Scientist: The target is a bacterial PPM-type phosphatase domain-containing protein, with this sequence: MGVRWAAVTHPGRRRASNEDAFCARPDLGLFIVADGMGGHVAGEIASGLAVDTIEATVAAGDANPPDSSNCTLAERRLQAGFERASQAISEQTARQPRLRGMATTASAILIGADASAIAHVGDSRVYLWRDQLLQQLTHDHSWVAEQVTMGLLSPAEARQHPWRNVVTRALSASDPPQVELSPLTLQHADRLLISSDGLHGVISDERIAVVLGSAESLERMCQQLIDDANGAGGPDNITTLILEIDVP

The starting design is a 65-residue minibinder: GFEELLDVLSKLFHFKSEEEFKNFLKHVTDETRKYFEDLFKRRGYTDEQTQEIVSEMFYENELLN

This is the structural model for those sequences.
């Protein structure tokens, strides 16, 4: 199974710094986007620490032991990485108390020979483009998404709500992470997008689907999505990471 | 106070900036009071602690509006 990839990140038009981070390790089958949160560079430290720690854990071949949950090996490897990333954030905060409150989202794909998986915490997203259709594979860990699930807001109300940027799960020092784990079954010519909320906060799923379905290179697709988000105001950091799957 | 409230709420939510936290407080309403009371109880706060936190949220809301 072959993987082509591209990634572009941009601070946006309204932010002085870029607190997003990404990792692309095709040799490990590992791809991550993290959206850092916290003032005075704390967010960029959190997101960087998360992608580095998850990468190191996966590179070491570590995994959580099997349990009754029926999680696959790929899921257990990603879970171990996310748990260690939270521990690393806790340790860094203890050494530098000015970083208290730093946190990051993380959305990760691990492609393996036997099984592939997604691990996710926060409001970054993983999308699948397959058979001319776009599907979001992750669930947003946001206040508005919880209200929609409970029937208290419509999706339209959620998009315009004053609390639309409030995140309810993150990699942080406070609690063990509640990681959303999913198995992932890949097909030839699948395209996957991992993005931070600077994209989908201003660009519709329909527009994302058009770009992912185009004949452009993956690099040009990433850049087009960045340009679209900045053209719509660029209110936040924007990161796009696209994979294309080649099954011989 | 404001800083203590931010510390408490940052254990439950993640705000991208102090400006986003102020925006969160600015939009707290009587209709959301029960939601927060239930949330704090689920996280193990006593009734007294819950009322102190909620009261501080509404006090800060009044200052911002």
């Amino acid at each position: 199974m072959g993987v082509r990839w591209a990634a572009v990140t941009h601070p946006g038009r309204r932010r002085a710094s870029n607190e997003d981070a990404f990792c692309a390790r095709p040799d490990l089958g590992l791809f991550i986007v993290a959206d850092g949160m916290g003032g005075h560079v704390a967010g960029e430290i959190a997101s960087g620490l998360a992608v580095d720690t998850i990468e190191a854990t996966v590179a070491a071949g570590d995994a959580n032991p099997p349990d009754s949950s029926n999680c696959t090996l790929a899921e257990r490897r990603l879970q171990a990485g996310f748990e260690r990333a939270s521990q690393a954030i806790s340790e860094q905060t203890a050494r530098q108390p000015r970083l208290r409150g730093m946190a990051t989202t993380a959305s990760a794909i691990l492609i393996g020979a036997d099984a592939s998986a997604i691990a996710h915490v926060g409001d970054s997203r993983v999308y699948l483009w397959r058979d001319q259709l776009l599907q979001q594979l992750t669930h947003d860990h946001s206040w508005v998404a919880e209200q929609v699930t409970m029937g208290l807001l419509s999706p339209a109300e959620a998009r315009q709500h004053p609390w639309r940027n409030v995140v309810t799960r993150a990699l942080s020092a406070s609690d063990p992470p509640q990681v959303e784990l999913s198995p992932l079954t890949l097909q030839h010519a699948d395209r996957l997008l991992i993005s931070s909320d600077g994209l989908h906060g201003v660009i519709s799923d329909e527009r994302i689907a058009v770009v992912l379905g185009s004949a452009e290179s993956l690099e040009r697709m990433c850049q087009q999505l960045i340009d679209d988000a900045n053209g719509a105001g660029g209110p936040d950091n924007i990161t796009t990471l696209i994979l294309e799957i080649d099954v011989p | 106070g404001f800083e203590e409230l931010l510390d408490v709420l940052s254990k439950l939510f993640h705000f991208k900036s102090e400006e986003e936290f102020k925006n969160f407080l600015k939009h707290v309403t009587d209709e959301t009071r029960k939601y927060f009371e239930d949330l704090f109880k689920r996280r193990g706060y006593t009734d007294e602690q819950t009322q102190e936190i909620v009261s501080e949220m509404f006090y800060e809301n009044e200052l911002l509006n």

How does it sit on the target?

Colleague: Every structure and binding effect here comes from computation, not measurement. In one binder loop, F13 and F15 lie against target V166, H14 forms a backbone hydrogen bond with target V167, and K16 makes salt bridges to target D35, D197 and D236. Further along, binder F24, H27, V28, T32 and F36 gather around target W163, while binder Y35 hydrogen-bonds to target W143.

Scientist: Tell me plainly whether the first round, K16T+E20D, helps or harms binding.

Colleague: It harms predicted binding badly. Binder T16 still touches target M37 but loses the salt bridges to the aspartates, and binder D20 gives up a faint contact with target N165. Removing the positive charge from that acidic cluster is the likelier cause, though the edits are not tested apart.

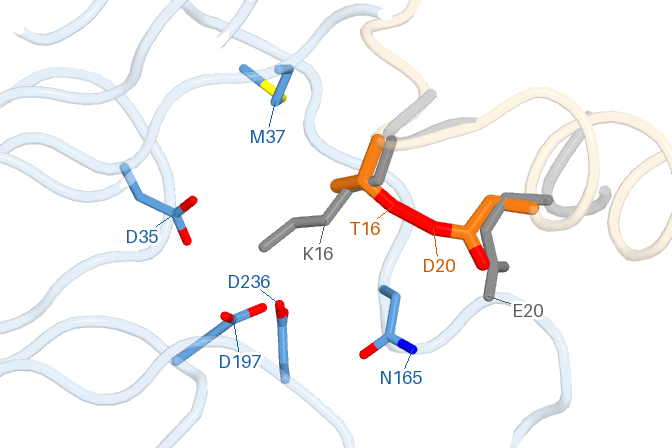
Binder edits K16T+E20D, with old side chains in gray, new ones in orange, and target D35, M37, N165, D197 and D236 in blue. Each close-up shows one of several predicted models, with close polar atoms joined by dashes; the text counts only contacts that most of the models share.

Scientist: Could F13M+Y35W cost the binder some of its grip?

Colleague: Yes, the modelled grip loosens. Binder F13 touches target W143, V166 and T168, whereas methionine keeps only V166. Binder W35 lies against target W143 and Q147 but lacks the tyrosine's hydrogen bond, and binder H14 loses target R169. Either edit could be responsible.

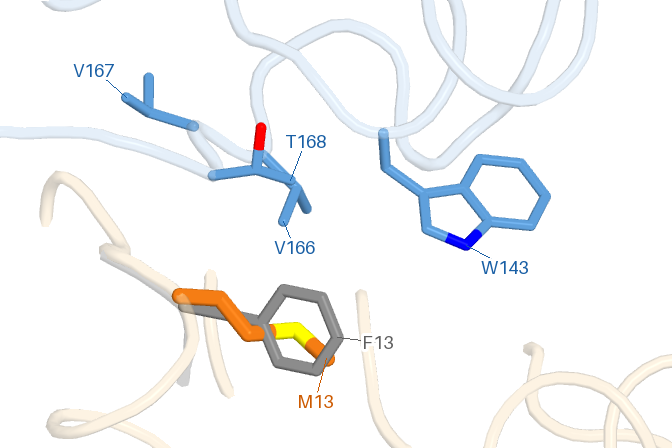
Binder edit F13M, with target W143, V166, V167 and T168.

Scientist: Does the N23H variant represent an improvement?

Colleague: No, predicted binding is neither better nor worse. In the binder's second helix, histidine makes a hydrogen bond to the backbone of target P162, as asparagine does. Its added packing against that proline brings no evident benefit.

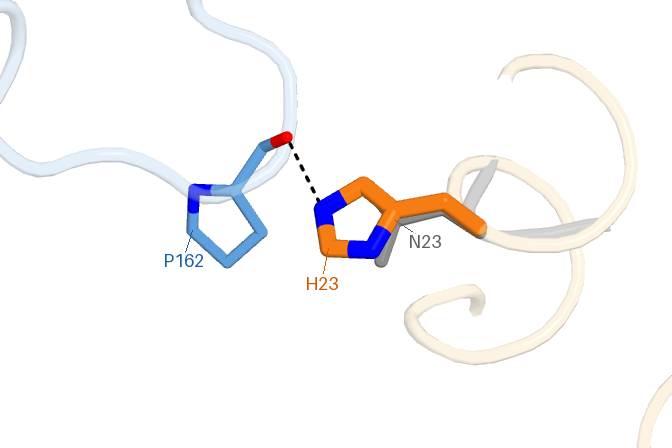
Binder edit N23H, with target P162.

Scientist: Hypothetically, would S10N make this design worse at binding or better?

Colleague: Neither, by the prediction. Serine in the binder's first helix has no lasting contact, and asparagine only grazes target G101. The starting design remains the running best.

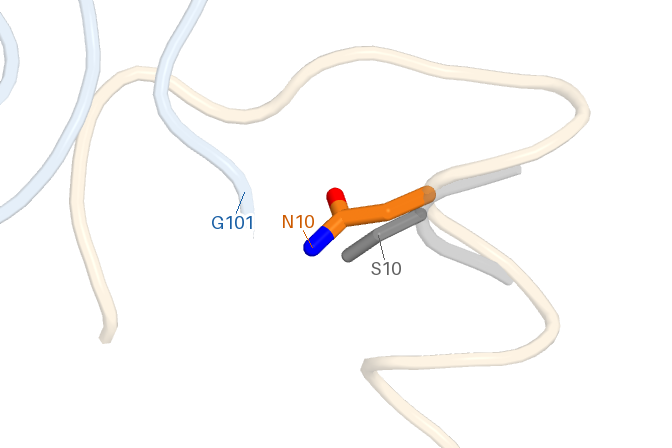
Binder edit S10N, with target G101.

Scientist: Does H14F+V54I help or harm?

Colleague: It helps predicted binding and becomes the running best. Binder F14 keeps the backbone hydrogen bond to target V167 and the packing against M37, V167, R169 and A170, and adds target A103, T168 and S172. A larger, nonpolar ring plausibly fills this site better. Binder position 54, in the fourth helix, stays off the target, so H14F is the likelier contributor, but the pair does not prove it.

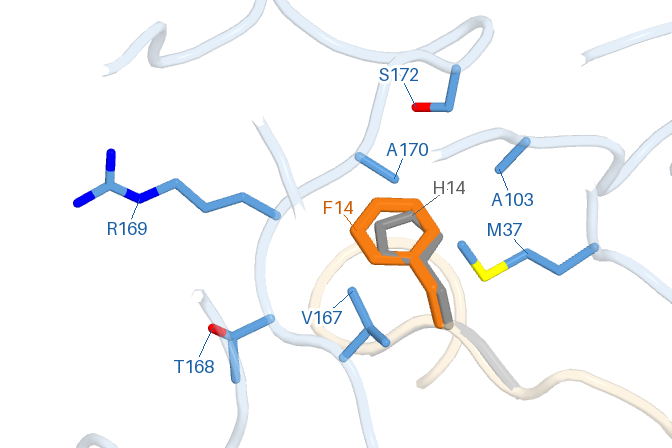
Binder edit H14F, with target M37, A103, V167, T168, R169, A170 and S172.

Scientist: Could adding L12F loosen the grip?

Colleague: No, the computed grip tightens, and L12F joins the running best. In the binder's first helix, leucine brushes target T168, and phenylalanine brushes both V167 and T168. Such light contacts do not really explain the gain.

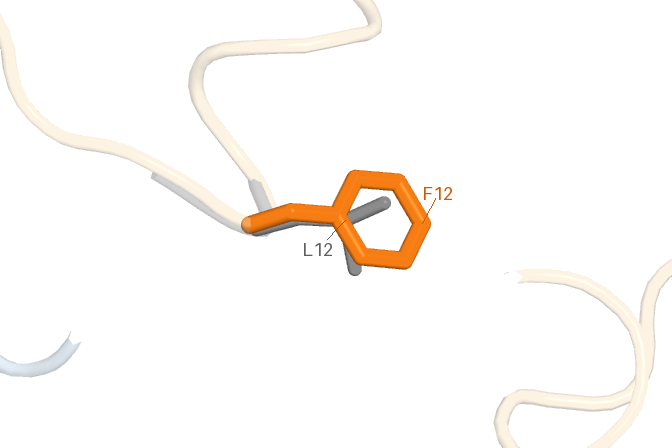
Binder edit L12F, with no target residue near enough to be drawn.

Scientist: Is T50I an improvement?

Colleague: No, binding is expected to stay about level, so the edit is not kept. Position 50 is in the binder's fourth helix, where neither the polar threonine nor the nonpolar isoleucine engages the target.

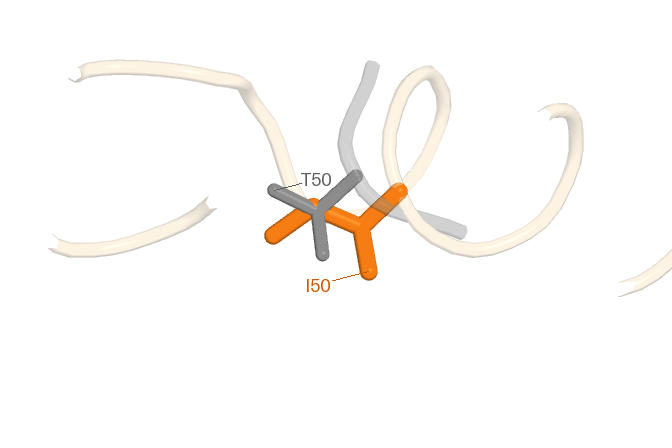
Binder edit T50I, with no target residue near enough to be drawn.

Scientist: Would K34E make binding worse or better?

Colleague: Neither, as modelled, and K34 stays. The edit reverses a charge on the binder's third helix, but neither side chain has a steady partner on the target, which probably explains the indifference.

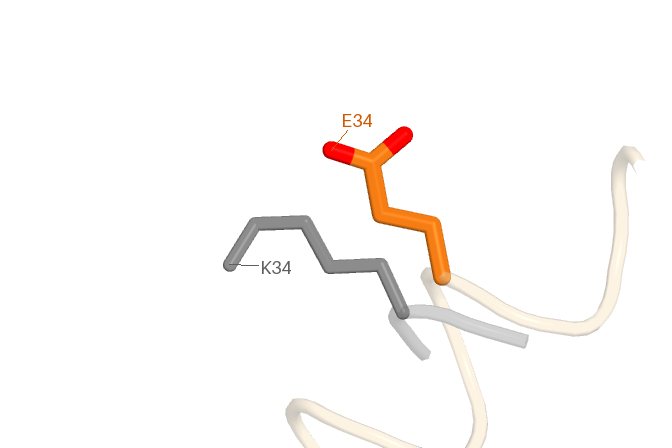
Binder edit K34E, with no target residue near enough to be drawn.

Scientist: This round tries N23H on the present running best. Plainly, does it help or harm?

Colleague: Neither, really, in the prediction. Histidine again preserves the hydrogen bond to the backbone of target P162 and adds packing there. The two polar side chains look interchangeable, and binder N23 stays.

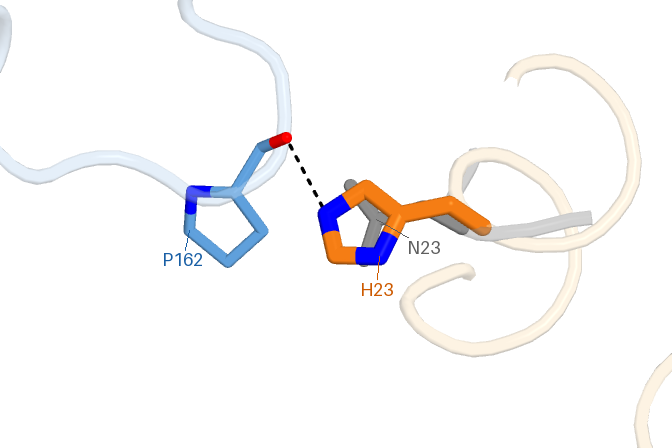
Binder edit N23H, with target P162.

Scientist: And could S10N, on this background, cost some grip?

Colleague: No, the predicted grip tightens, and S10N joins H14F+V54I+L12F in the running best. Where serine has no steady contact, binder N10 now grazes target S174 as well as G101. That is too faint to be a firm explanation. Since the same edit is neutral on the starting design, its value may depend on the nearby edits at binder positions 12 and 14.

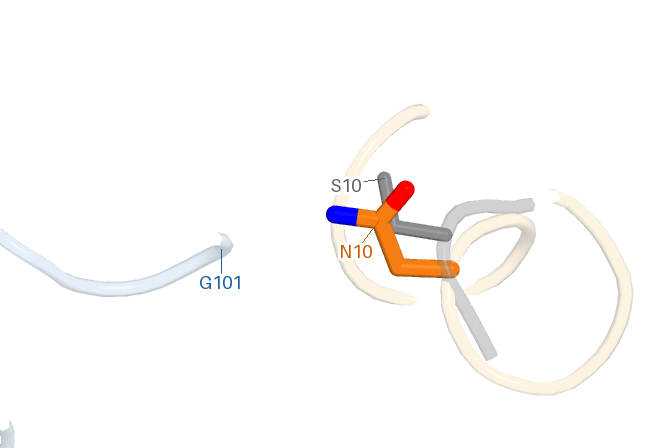
Binder edit S10N, with target G101.

Scientist: Does the F36Y variant improve binding?

Colleague: No, it is a large predicted regression. Both rings, in the binder's third helix, rest against target W163, while elsewhere the variant loses a salt bridge that the running best has between binder D7 and target R100. Perhaps the added hydroxyl is poorly accommodated in a nonpolar cluster, but the local contacts do not show why the cost is so high.

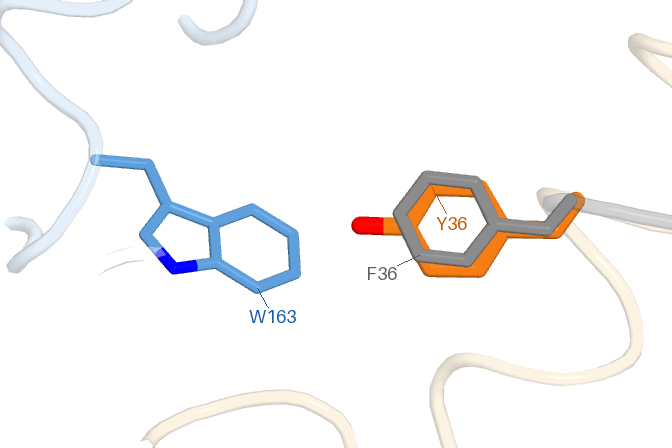
Binder edit F36Y, with target W163.

Scientist: Suppose the edit is F36S instead. Worse or better?

Colleague: Worse than the running best, by the prediction, though less severely than F36Y. The small serine no longer reaches target W163, and binder H27 loses that tryptophan too. New contacts from binder T32 to target W143 and from binder Y35 to target E146 do not compensate. Both rounds suggest that this position needs nonpolar bulk without a hydroxyl.

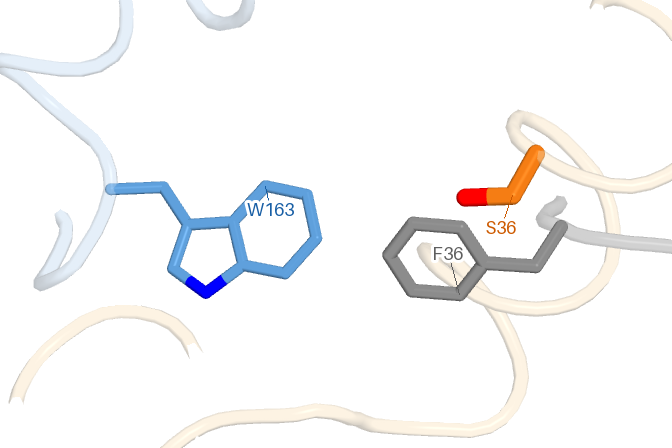
Binder edit F36S, with target W163.

Scientist: Tell me whether F14Y+F24V helps or harms.

Colleague: It harms modelled binding. Binder Y14 keeps the phenylalanine's contacts and adds a hydrogen bond to target S172, while binder V24 retains its backbone hydrogen bond and packing with target W163. Among other shifts, binder F13 regains target W143, K16 trades target D236 for D123, D7 loses target R100, and H27 loses target W163. Valine may support the cluster around W163 less well, or the hydroxyl may suit position 14 poorly; this round cannot separate them.

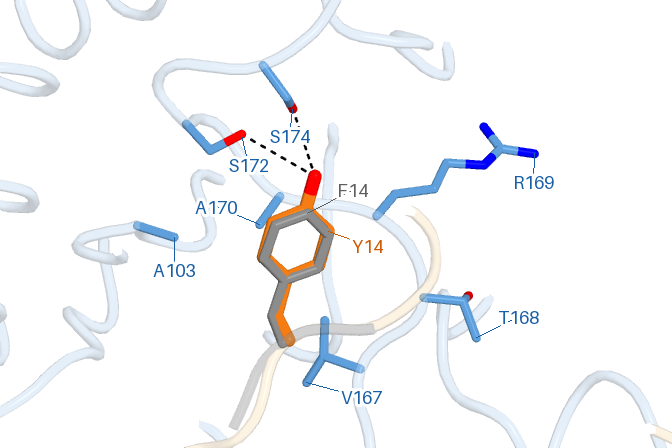
Binder edit F14Y, with target A103, V167, T168, R169, A170, S172 and S174.

Scientist: Could F14D weaken the binder's hold?

Colleague: Yes, the predicted hold weakens sharply, and the binder shifts on the target. The ring's broad packing and the backbone hydrogen bond to target V167 disappear. Binder D14 forms a salt bridge with target R15 but sits near the like charge of target D236, with which binder K16 no longer pairs. A short, acidic side chain seems ill suited to a packing site beside an acidic cluster.

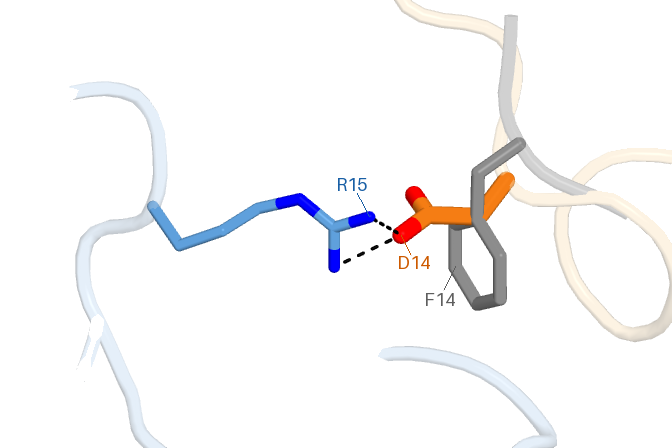
Binder edit F14D, with the old binder laid onto the new pose and target R15 drawn.

Scientist: Does N23L count as an improvement?

Colleague: No, computed binding is about the same, and N23 stays. Leucine's side chain cannot hydrogen-bond to target P162 and only skims it and W163. That bond therefore appears to contribute little.

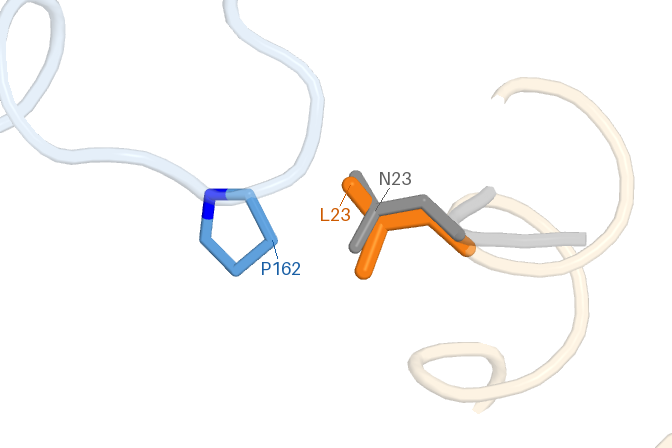
Binder edit N23L, with target P162.

Scientist: Would F13V+H27N leave the design binding worse or better?

Colleague: Far worse, as predicted. Binder V13 keeps target V166 but loses T168, and binder N27 keeps target P162 but loses W163. Binder K16 also exchanges target D236 for D123, and binder E20 settles against target N165. Each edit replaces a ring with something smaller, so lost packing is a reasonable inference, with neither edit singled out.

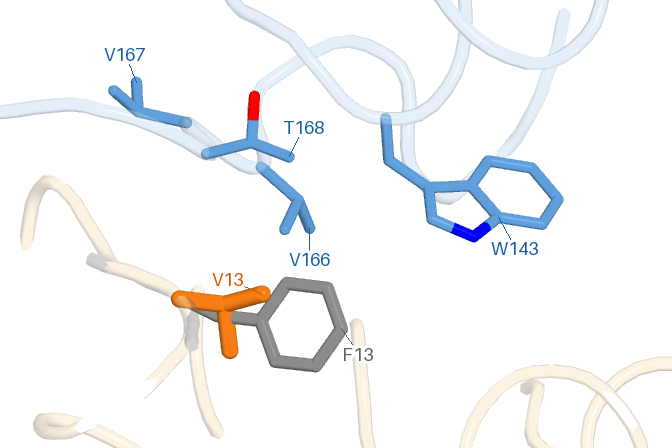
Binder edit F13V, with target W143, V166, V167 and T168.

Scientist: What about F12A+N23D: help or harm?

Colleague: Harm, and the predicted loss is large. Binder A12 still grazes target V167 and T168. Binder D23 loses the hydrogen bond to target P162, only brushing it and W163, and binder D7 parts from target R100. Leucine at 23 loses the same hydrogen bond harmlessly, so the new negative charge or the missing bulk at 12 is the more plausible cause.

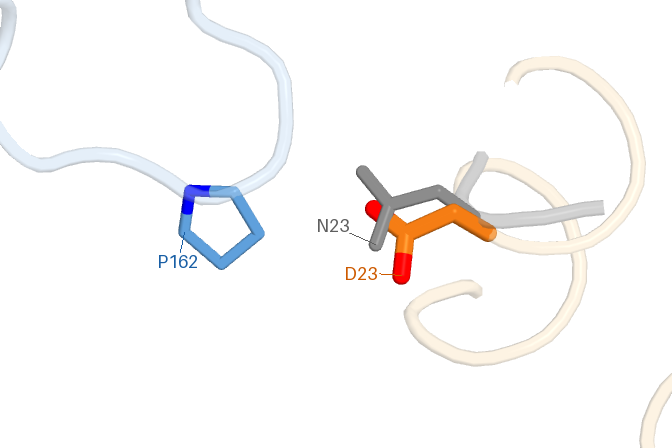
Binder edit N23D, with target P162.

Scientist: Could D7G cost the binder any grip?

Colleague: No, the expected grip stays much as before, and the edit is not kept. Glycine removes the salt bridge from the binder's first helix to target R100. That suggests the bridge is dispensable, and that its loss does not explain the earlier setbacks.

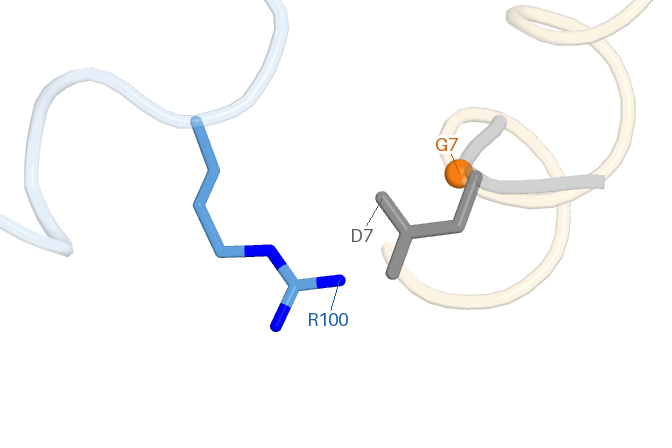
Binder edit D7G, with target R100.

Scientist: Which design comes out best overall?

Colleague: The one carrying S10N+L12F+H14F+V54I, which is predicted to bind far better than the start and has a confidently modelled interface. Its sequence is: GFEELLDVLNKFFFFKSEEEFKNFLKHVTDETRKYFEDLFKRRGYTDEQTQEIISEMFYENELLN

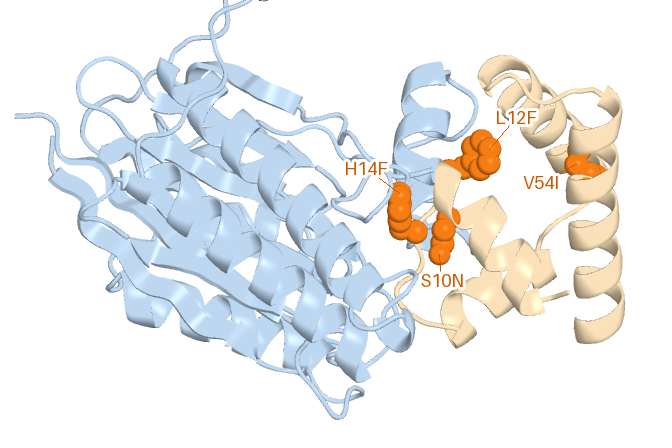
The whole final complex, with the target in pale blue, the binder in pale orange, and side chains that differ from the start as orange spheres.

Scientist: So what does this target want from a binder?

Colleague: The predictions favor two anchoring regions. One is the binder loop, with phenylalanine at 14 spread across target M37, A103 and the stretch from V167 to A170, and its backbone bonded to V167. Beside it they favor an aromatic ring at 13 and lysine at 16 facing the target's aspartates, although both preferences rest on paired edits. The other is the cluster around target W163, with phenylalanine at binder position 36 and, less certainly, rings at 24 and 27.

At the binder's edge, the predictions favor F12 and, in this background, N10, for reasons the contacts leave unclear. Position 23 accepts asparagine, histidine or leucine, and the edits at 7, 34 and 50 matter little. They disfavor aspartate at 14, tyrosine or serine at 36, and combinations that shrink the interface rings or remove the positive charge at 16.